Q: The target is a DUF4258 domain-containing protein from a Candidatus Pacearchaeota archaeon, and the binder is a 126-residue nanobody.

Target: MKIILTQHVKEQMEERGISEDEIINTIKYPENTRKIDELYYAQKKTAQGTIEVVYEKQSYIKVITVYPL

Starting design: QVQLQESGGGLVMTGGSLRLSCAVSGRTSRLIAIAWFRQAPGKEREFVSGMLWALGRTYSADSVKDRFTISRDKTKNTVYLQMNSLKPEDTAVYYCAASGYGGGPDDFTPDGDWYWGQGTQVTVSS

Predicted structure:
Amino acid sequence: MKIILTQHVKEQMEERGISEDEIINTIKYPENTRKIDELYYAQKKTAQGTIEVVYEKQSYIKVITVYPL
Amino acid sequence: QVQLQESGGGLVMTGGSLRLSCAVSGRTSRLIAIAWFRQAPGKEREFVSGMLWALGRTYSADSVKDRFTISRDKTKNTVYLQMNSLKPEDTAVYYCAASGYGGGPDDFTPDGDWYWGQGTQVTVSS
Repeated sequence: MKIILTQHVKEQMEERGISEDEIINTIKYPENTRKIDELYYAQKKTAQGTIEVVYEKQSYIKVITVYPL
Repeated sequence: QVQLQESGGGLVMTGGSLRLSCAVSGRTSRLIAIAWFRQAPGKEREFVSGMLWALGRTYSADSVKDRFTISRDKTKNTVYLQMNSLKPEDTAVYYCAASGYGGGPDDFTPDGDWYWGQGTQVTVSS
């Protein structure tokens, strides 16, 4: 399944020290996932702490935002 | 498209309390964050308190964190700002704002991509 990272998300990743692999792993192998309205909220513990990835899912996955917890 | 309508502003004495309401209508299914900002005369708009729309996690500016509480009534799509122990420096126009982007603590800034309400005046007299 195709995962899209916008320029905004790439800037958030750089500012917050979150790698593309961490985002992909959080979407594919989350420790916690919730769907609320049209959005998915996935959480996974990384070496730097727990992150949350917010994404929408259609024929592809579009990452909306990512932040540390 | 989201529409926001604030209410509950007014004149209150120092030490008093006031509760602001923000009615949220339109397409809320993609909202990430909602927040209160304020702007005093001659000053820039500043963050007061914010909330993740779906998850309910809250953030507040240090200057208000012990006195103001943001909350949401999910059944009415209404967001509240409970303001206690009001001071003259809390005098401002208060704005409700919603966003389909952001969601991290550093994203609660007035230059974000917000849908804005029209504002409600709060005046705290000494």

How does this design sit on the target?

A: It has no reliably predicted placement. Every gain, loss and tie described here, like every structure, is a computational estimate rather than a measurement. Swaps are in the binder, numbered sequentially rather than by an antibody scheme, and each variant is compared with the incumbent, the best design so far.

Q: What would you anticipate for binding with W53S in CDR2 and G102W in CDR3?

A: A predicted decline. One loop loses a bulky aromatic ring and another gains one, but without a dependable pose, contacts cannot tell us which swap matters.

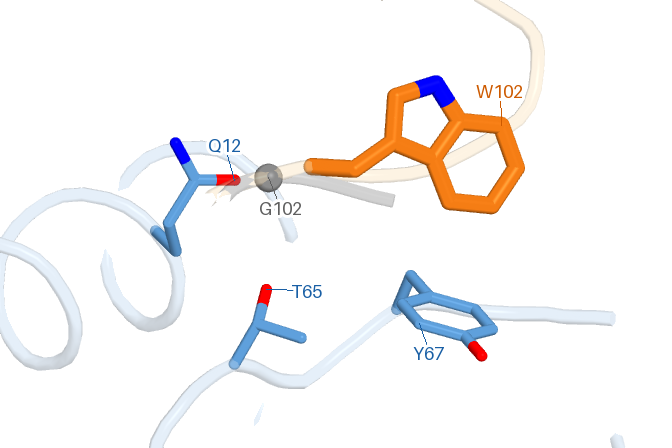
G102W, with the old side chain in gray, the new one in orange, and target Q12, T65 and Y67 in blue. Only one of the repeated predictions is pictured each time, with dashes for its possible hydrogen bonds; some don't hold up in repeat predictions, and the text doesn't count them.

Q: Is it fair to say that Y101I, in CDR3, outperforms the incumbent in predicted binding?

A: No, it is on par. A branched hydrocarbon replaces tyrosine's ring and hydroxyl, and the binder's placement stays uncertain.

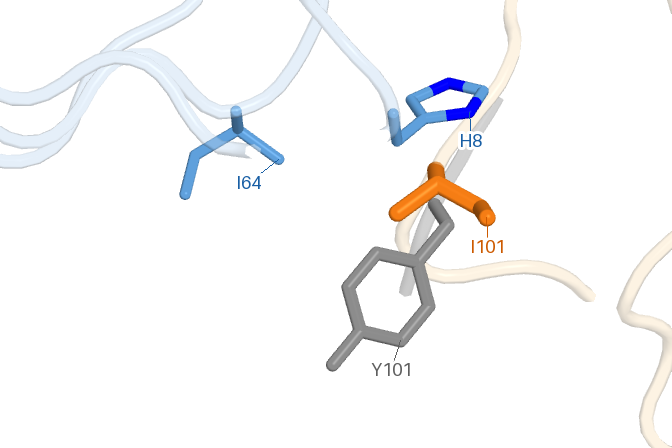
Y101I with target H8 and I64.

Q: After R27N and I32L in CDR1, is the binder expected to attach better?

A: No, less well. The pair removes a positive charge and reshapes a hydrophobic side chain, with no trustworthy contacts to explain the loss.

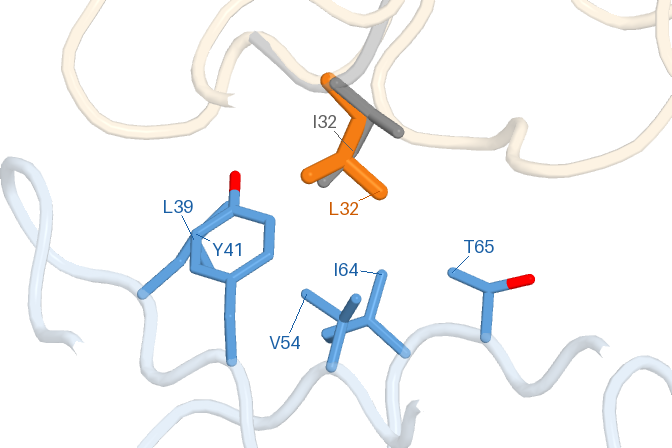
I32L with target L39, Y41, V54, I64 and T65.

Q: Is the variant with L55R in CDR2 and G102Q in CDR3 predicted to bind more strongly?

A: No, it appears comparable. Both swaps introduce long polar side chains, yet no clear binding arrangement emerges.

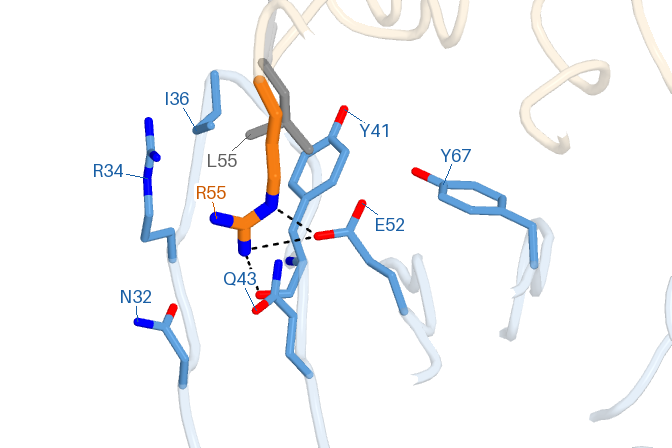
L55R with target residues including R34, I36, Y41 and E52.

Q: What would you expect from S29D in CDR1 together with G102P?

A: A decline in modelled binding. Aspartate adds negative charge and proline restricts a flexible backbone. Either might be responsible, and the pose remains unresolved.

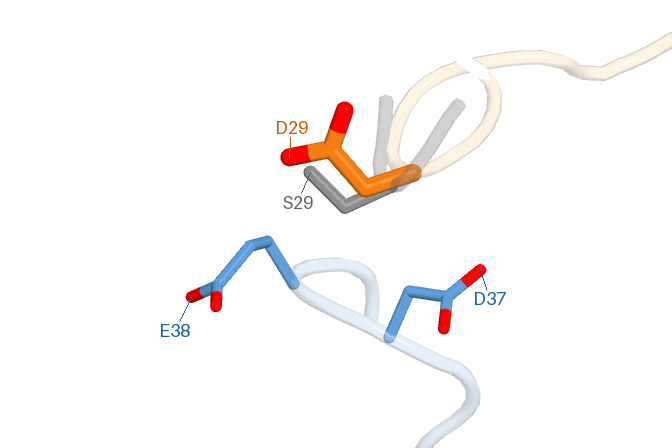
S29D with target D37 and E38.

Q: Does G103A, in CDR3, beat the incumbent in the predictions?

A: No, the two are level. Adding a methyl group does not settle where the binder sits.

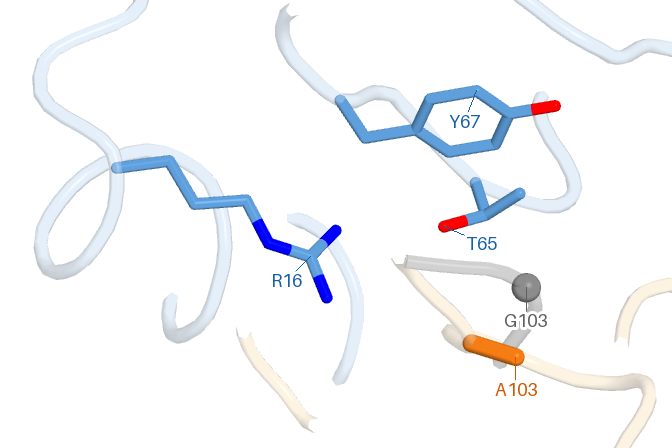
G103A with target R16, T65 and Y67.

Q: Is attachment predicted to improve after R57K in CDR2?

A: No, it stays about as before. Lysine preserves the positive charge, and there is still no reliable interface to inspect. The starting design remains the incumbent.

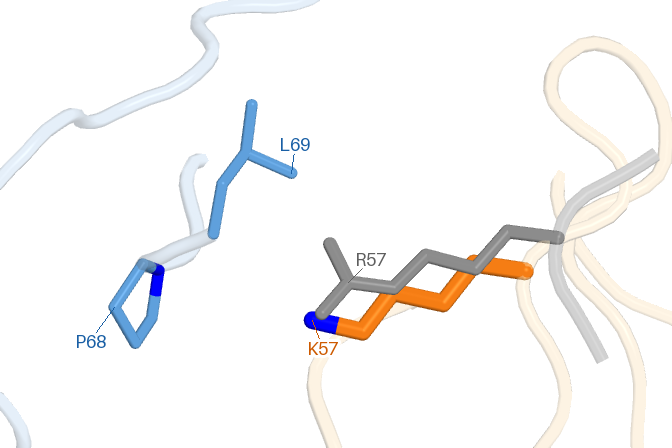
R57K with target P68 and L69.

Q: Is the S29K variant predicted to bind more strongly?

A: Yes, it appears to, and it becomes the incumbent. A credible pose emerges, in which this CDR1 lysine just grazes E38 in a target loop. Attraction between opposite charges is a tempting explanation, but so faint a contact does not establish it.

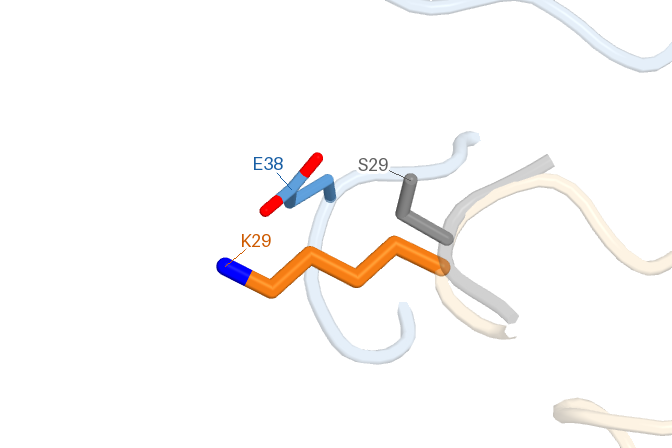
S29K with target E38, the old binder laid onto the new pose.

Q: With K29 carried forward, what would you anticipate from L52R in CDR2?

A: Essentially no change in predicted binding. Leucine only brushes target E52 and Y67, whereas arginine forms a salt bridge with E52. However, binder R57 loses its own bridge to E52, so one arginine may simply displace another. Binder K29 also comes to rest against target D37, while binder I32 trades target I64 for V54 and Y67. The swap is not kept.

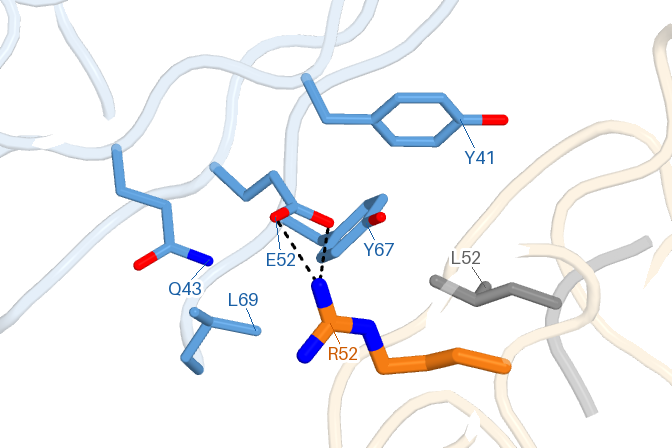
L52R with target Y41, Q43, E52, Y67 and L69.

Q: Does P105Y, in CDR3, outperform the incumbent in computed binding?

A: No, it underperforms by a wide margin. Proline lies against target L69, and with tyrosine the pose becomes uncertain. Proline's compact ring may supply both a snug contact and a useful bend in the loop.

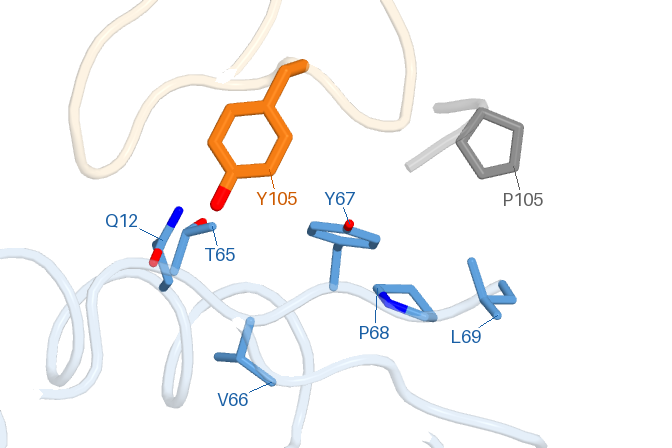
P105Y laid onto the earlier design's pose, with target residues including Y67, P68 and L69.

Q: After I32A, is the binder expected to attach better?

A: No, far less well. This CDR1 isoleucine nestles against I64 and T65 on a target strand, and the alanine variant has no dependable placement. A lone methyl group is probably too short to fill that space.

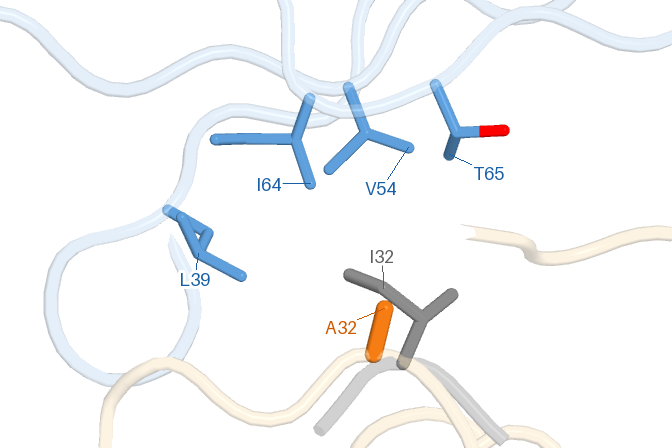
I32A with target L39, V54, I64 and T65.

Q: Is stronger binding predicted for Y101T?

A: No, it appears weaker. Tyrosine leans on H8 in a target helix, while threonine leaves the pose in doubt. The smaller polar side chain may offer too little surface to cover the histidine.

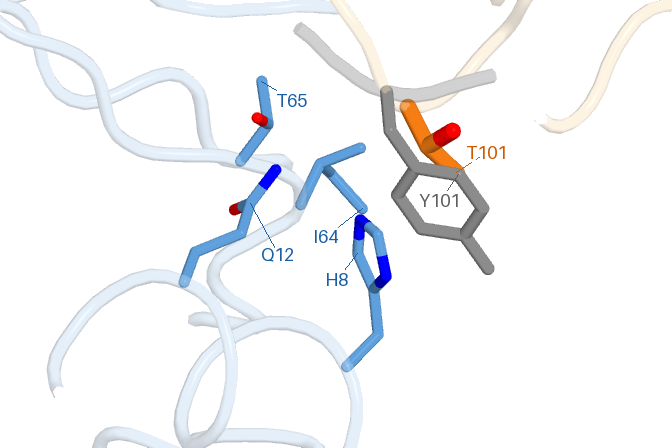
Y101T with target H8, Q12, I64 and T65.

Q: What outcome would you expect from K29R with R57L?

A: A large predicted decline, with no settled pose. In the incumbent, K29 only skims target E38, whereas R57 forms a salt bridge with target E52. Leucine cannot replace that charge pairing, making it the likelier cause, though neither swap is tested alone.

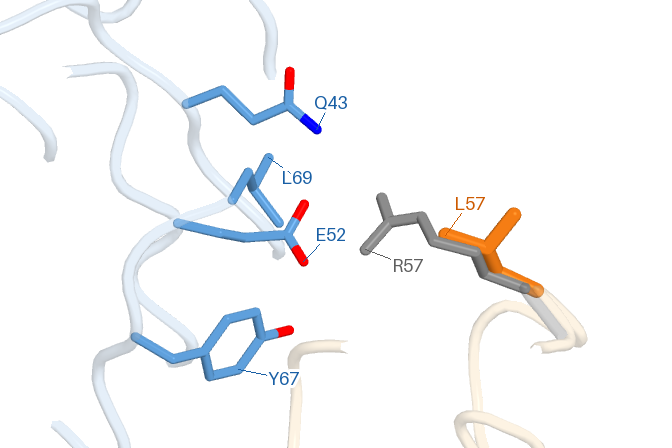
R57L laid onto the earlier design's pose, with target Q43, E52, Y67 and L69.

Q: Would you say G102D with G103T surpasses the incumbent?

A: No, its predicted binding falls far short, and its placement is unclear. In the incumbent, the backbone of G102 hydrogen-bonds to target T65, and G103 lightly touches target Y67. Having no side chains may let these glycines bring CDR3 close to the strand, but their separate roles are unresolved.

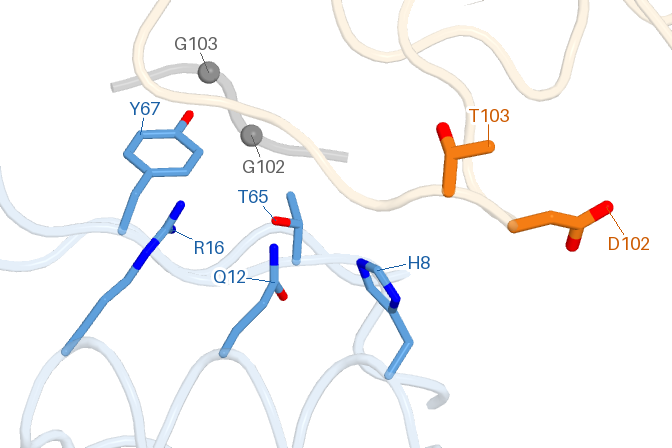
G102D and G103T laid onto the earlier design's pose, with target H8, Q12, R16, T65 and Y67.

Q: Does modelled attachment improve after Y101I and G103I together?

A: No, it is much poorer. Binder Y101 rests on target H8 and binder G103 grazes target Y67, but the variant has no reliable pose. A branched side chain at 103 may crowd the strand, although this pair cannot isolate that effect.

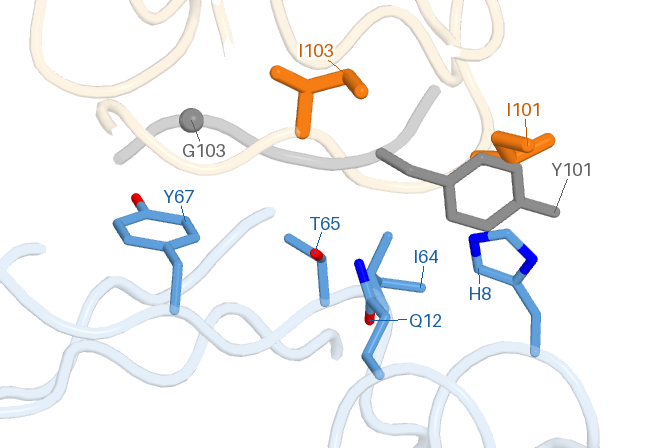
Y101I and G103I laid onto the earlier design's pose, with target H8, Q12, I64, T65 and Y67.

Q: Is the K29E variant predicted to bind more tightly?

A: No, it appears comparable, so lysine stays. The faint touch on target E38 disappears, and glutamate finds no lasting partner. Binder L55 gains contact with target R34, while binder I32 loses target T65. Since reversing the charge changes so little, charge attraction is unlikely to explain the benefit of S29K.

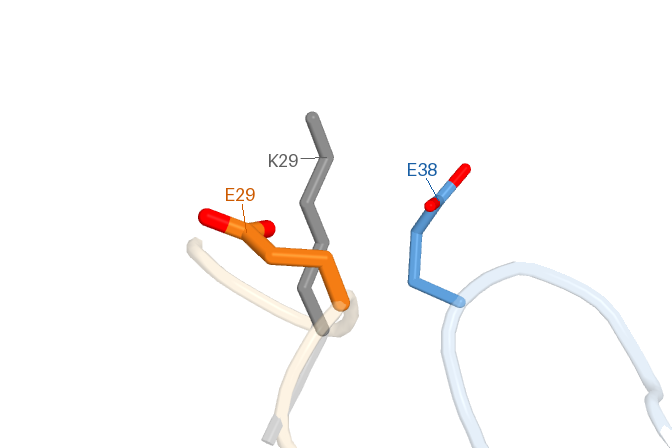
K29E with target E38.

Q: What would you anticipate from D107E in CDR3?

A: A decline in predicted binding. Aspartate forms a salt bridge with R16 on a target helix. Glutamate keeps the charge but is one methylene longer, and the pose becomes uncertain, suggesting that reach matters here too.

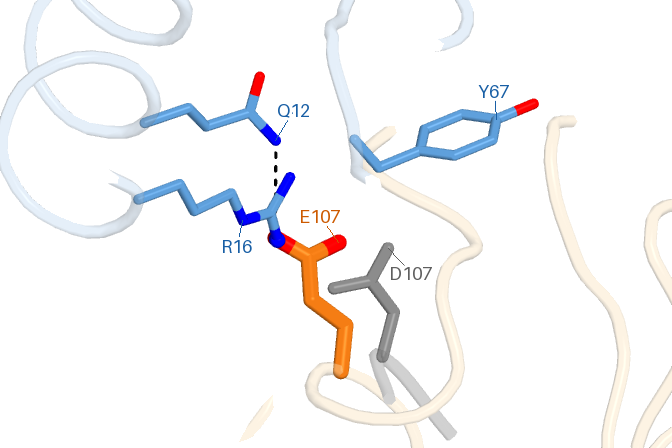
D107E with target Q12, R16 and Y67.

Q: Is it accurate to say that L52H outperforms the incumbent?

A: Yes, by a large predicted margin, and it takes over. Where leucine hardly reaches target E52 and Y67, histidine hydrogen-bonds to both and sets its ring against target Y41. Binder A54 also gains contact with Y41, binder I32 shifts from target I64 and T65 to V54 and Y67, and binder L55 loses target I36.

A compact polar ring seems to suit this patch of tyrosines and glutamate. Unlike arginine, it engages E52 without costing binder R57 its salt bridge.

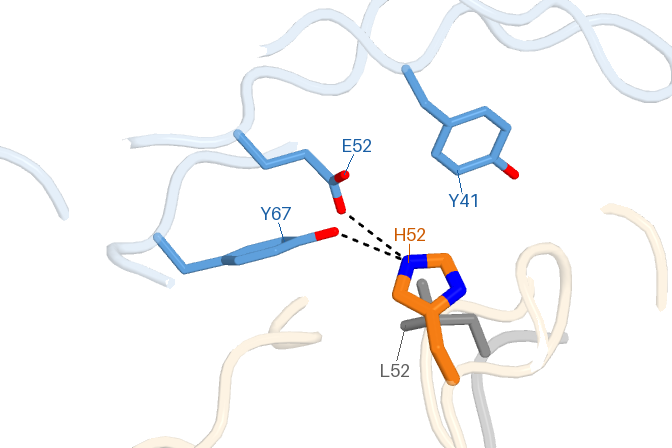
L52H with target Y41, E52 and Y67.

Q: With K29 and H52 in place, is the binder expected to attach better after A33I in CDR1 and Y101I?

A: Yes, it is, and both swaps are kept. Position 33 has no steady contact with the target before or after. I101 preserves tyrosine's packing against target H8, but loses the backbone hydrogen bond that Y101 makes to target T65 in the incumbent. Binder I32 returns to target T65 from V54 and Y67, and binder H52 loses its hydrogen bond to target E52.

These contacts do not explain the gain. I33 might improve packing within the binder, but neither swap is tested alone in this background.

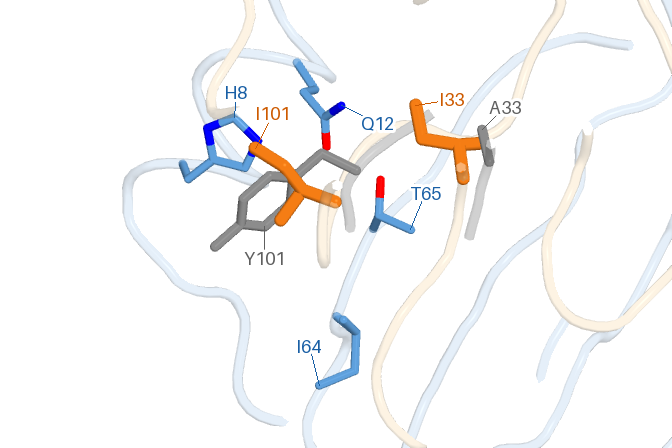
Y101I and A33I with target H8, Q12, I64 and T65.

Q: Which design is best overall?

A: The one carrying S29K, A33I, L52H and Y101I. It is predicted to bind far better than the start, with a confidently modelled interface.

Final design: QVQLQESGGGLVMTGGSLRLSCAVSGRTKRLIIIAWFRQAPGKEREFVSGMHWALGRTYSADSVKDRFTISRDKTKNTVYLQMNSLKPEDTAVYYCAASGIGGGPDDFTPDGDWYWGQGTQVTVSS

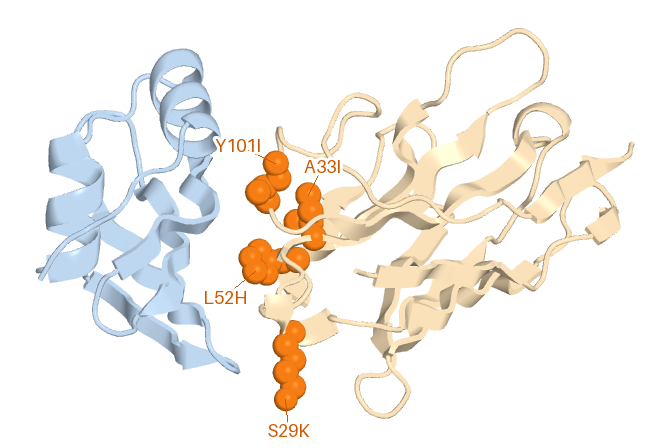
The whole final complex, with the target pale blue, the binder pale orange and side chains that differ from the start as orange spheres.

Q: What does this target want from a binder?

A: In CDR2, the predictions favor histidine at 52, lying against target Y41 and hydrogen-bonding to Y67, with arginine at 57 pairing with target E52. Small and hydrophobic side chains complete that patch: binder A54 meets target I36 and Y41, and binder L55 meets target R34 and Y41.

In CDR1, they favor hydrophobic bulk at 32 against target T65. Binder R30 forms a salt bridge with target E56, though no swap tests it. Binder K29 rests on target D37, but positive charge there seems optional.

In CDR3, they favor a substantial hydrophobic side chain at 101 against target H8, with isoleucine doing best when paired with binder I33. They also favor glycines at 102 and 103, the former bonding to target T65 through its backbone, proline at 105 against target L69, and aspartate at 107 opposite target R16.

They argue against shrinking binder residues 32 or 101, putting tyrosine at 105 or lengthening the acid at 107. On the less direct evidence of paired swaps, they also discourage bulking up the glycines or removing the charge at 57.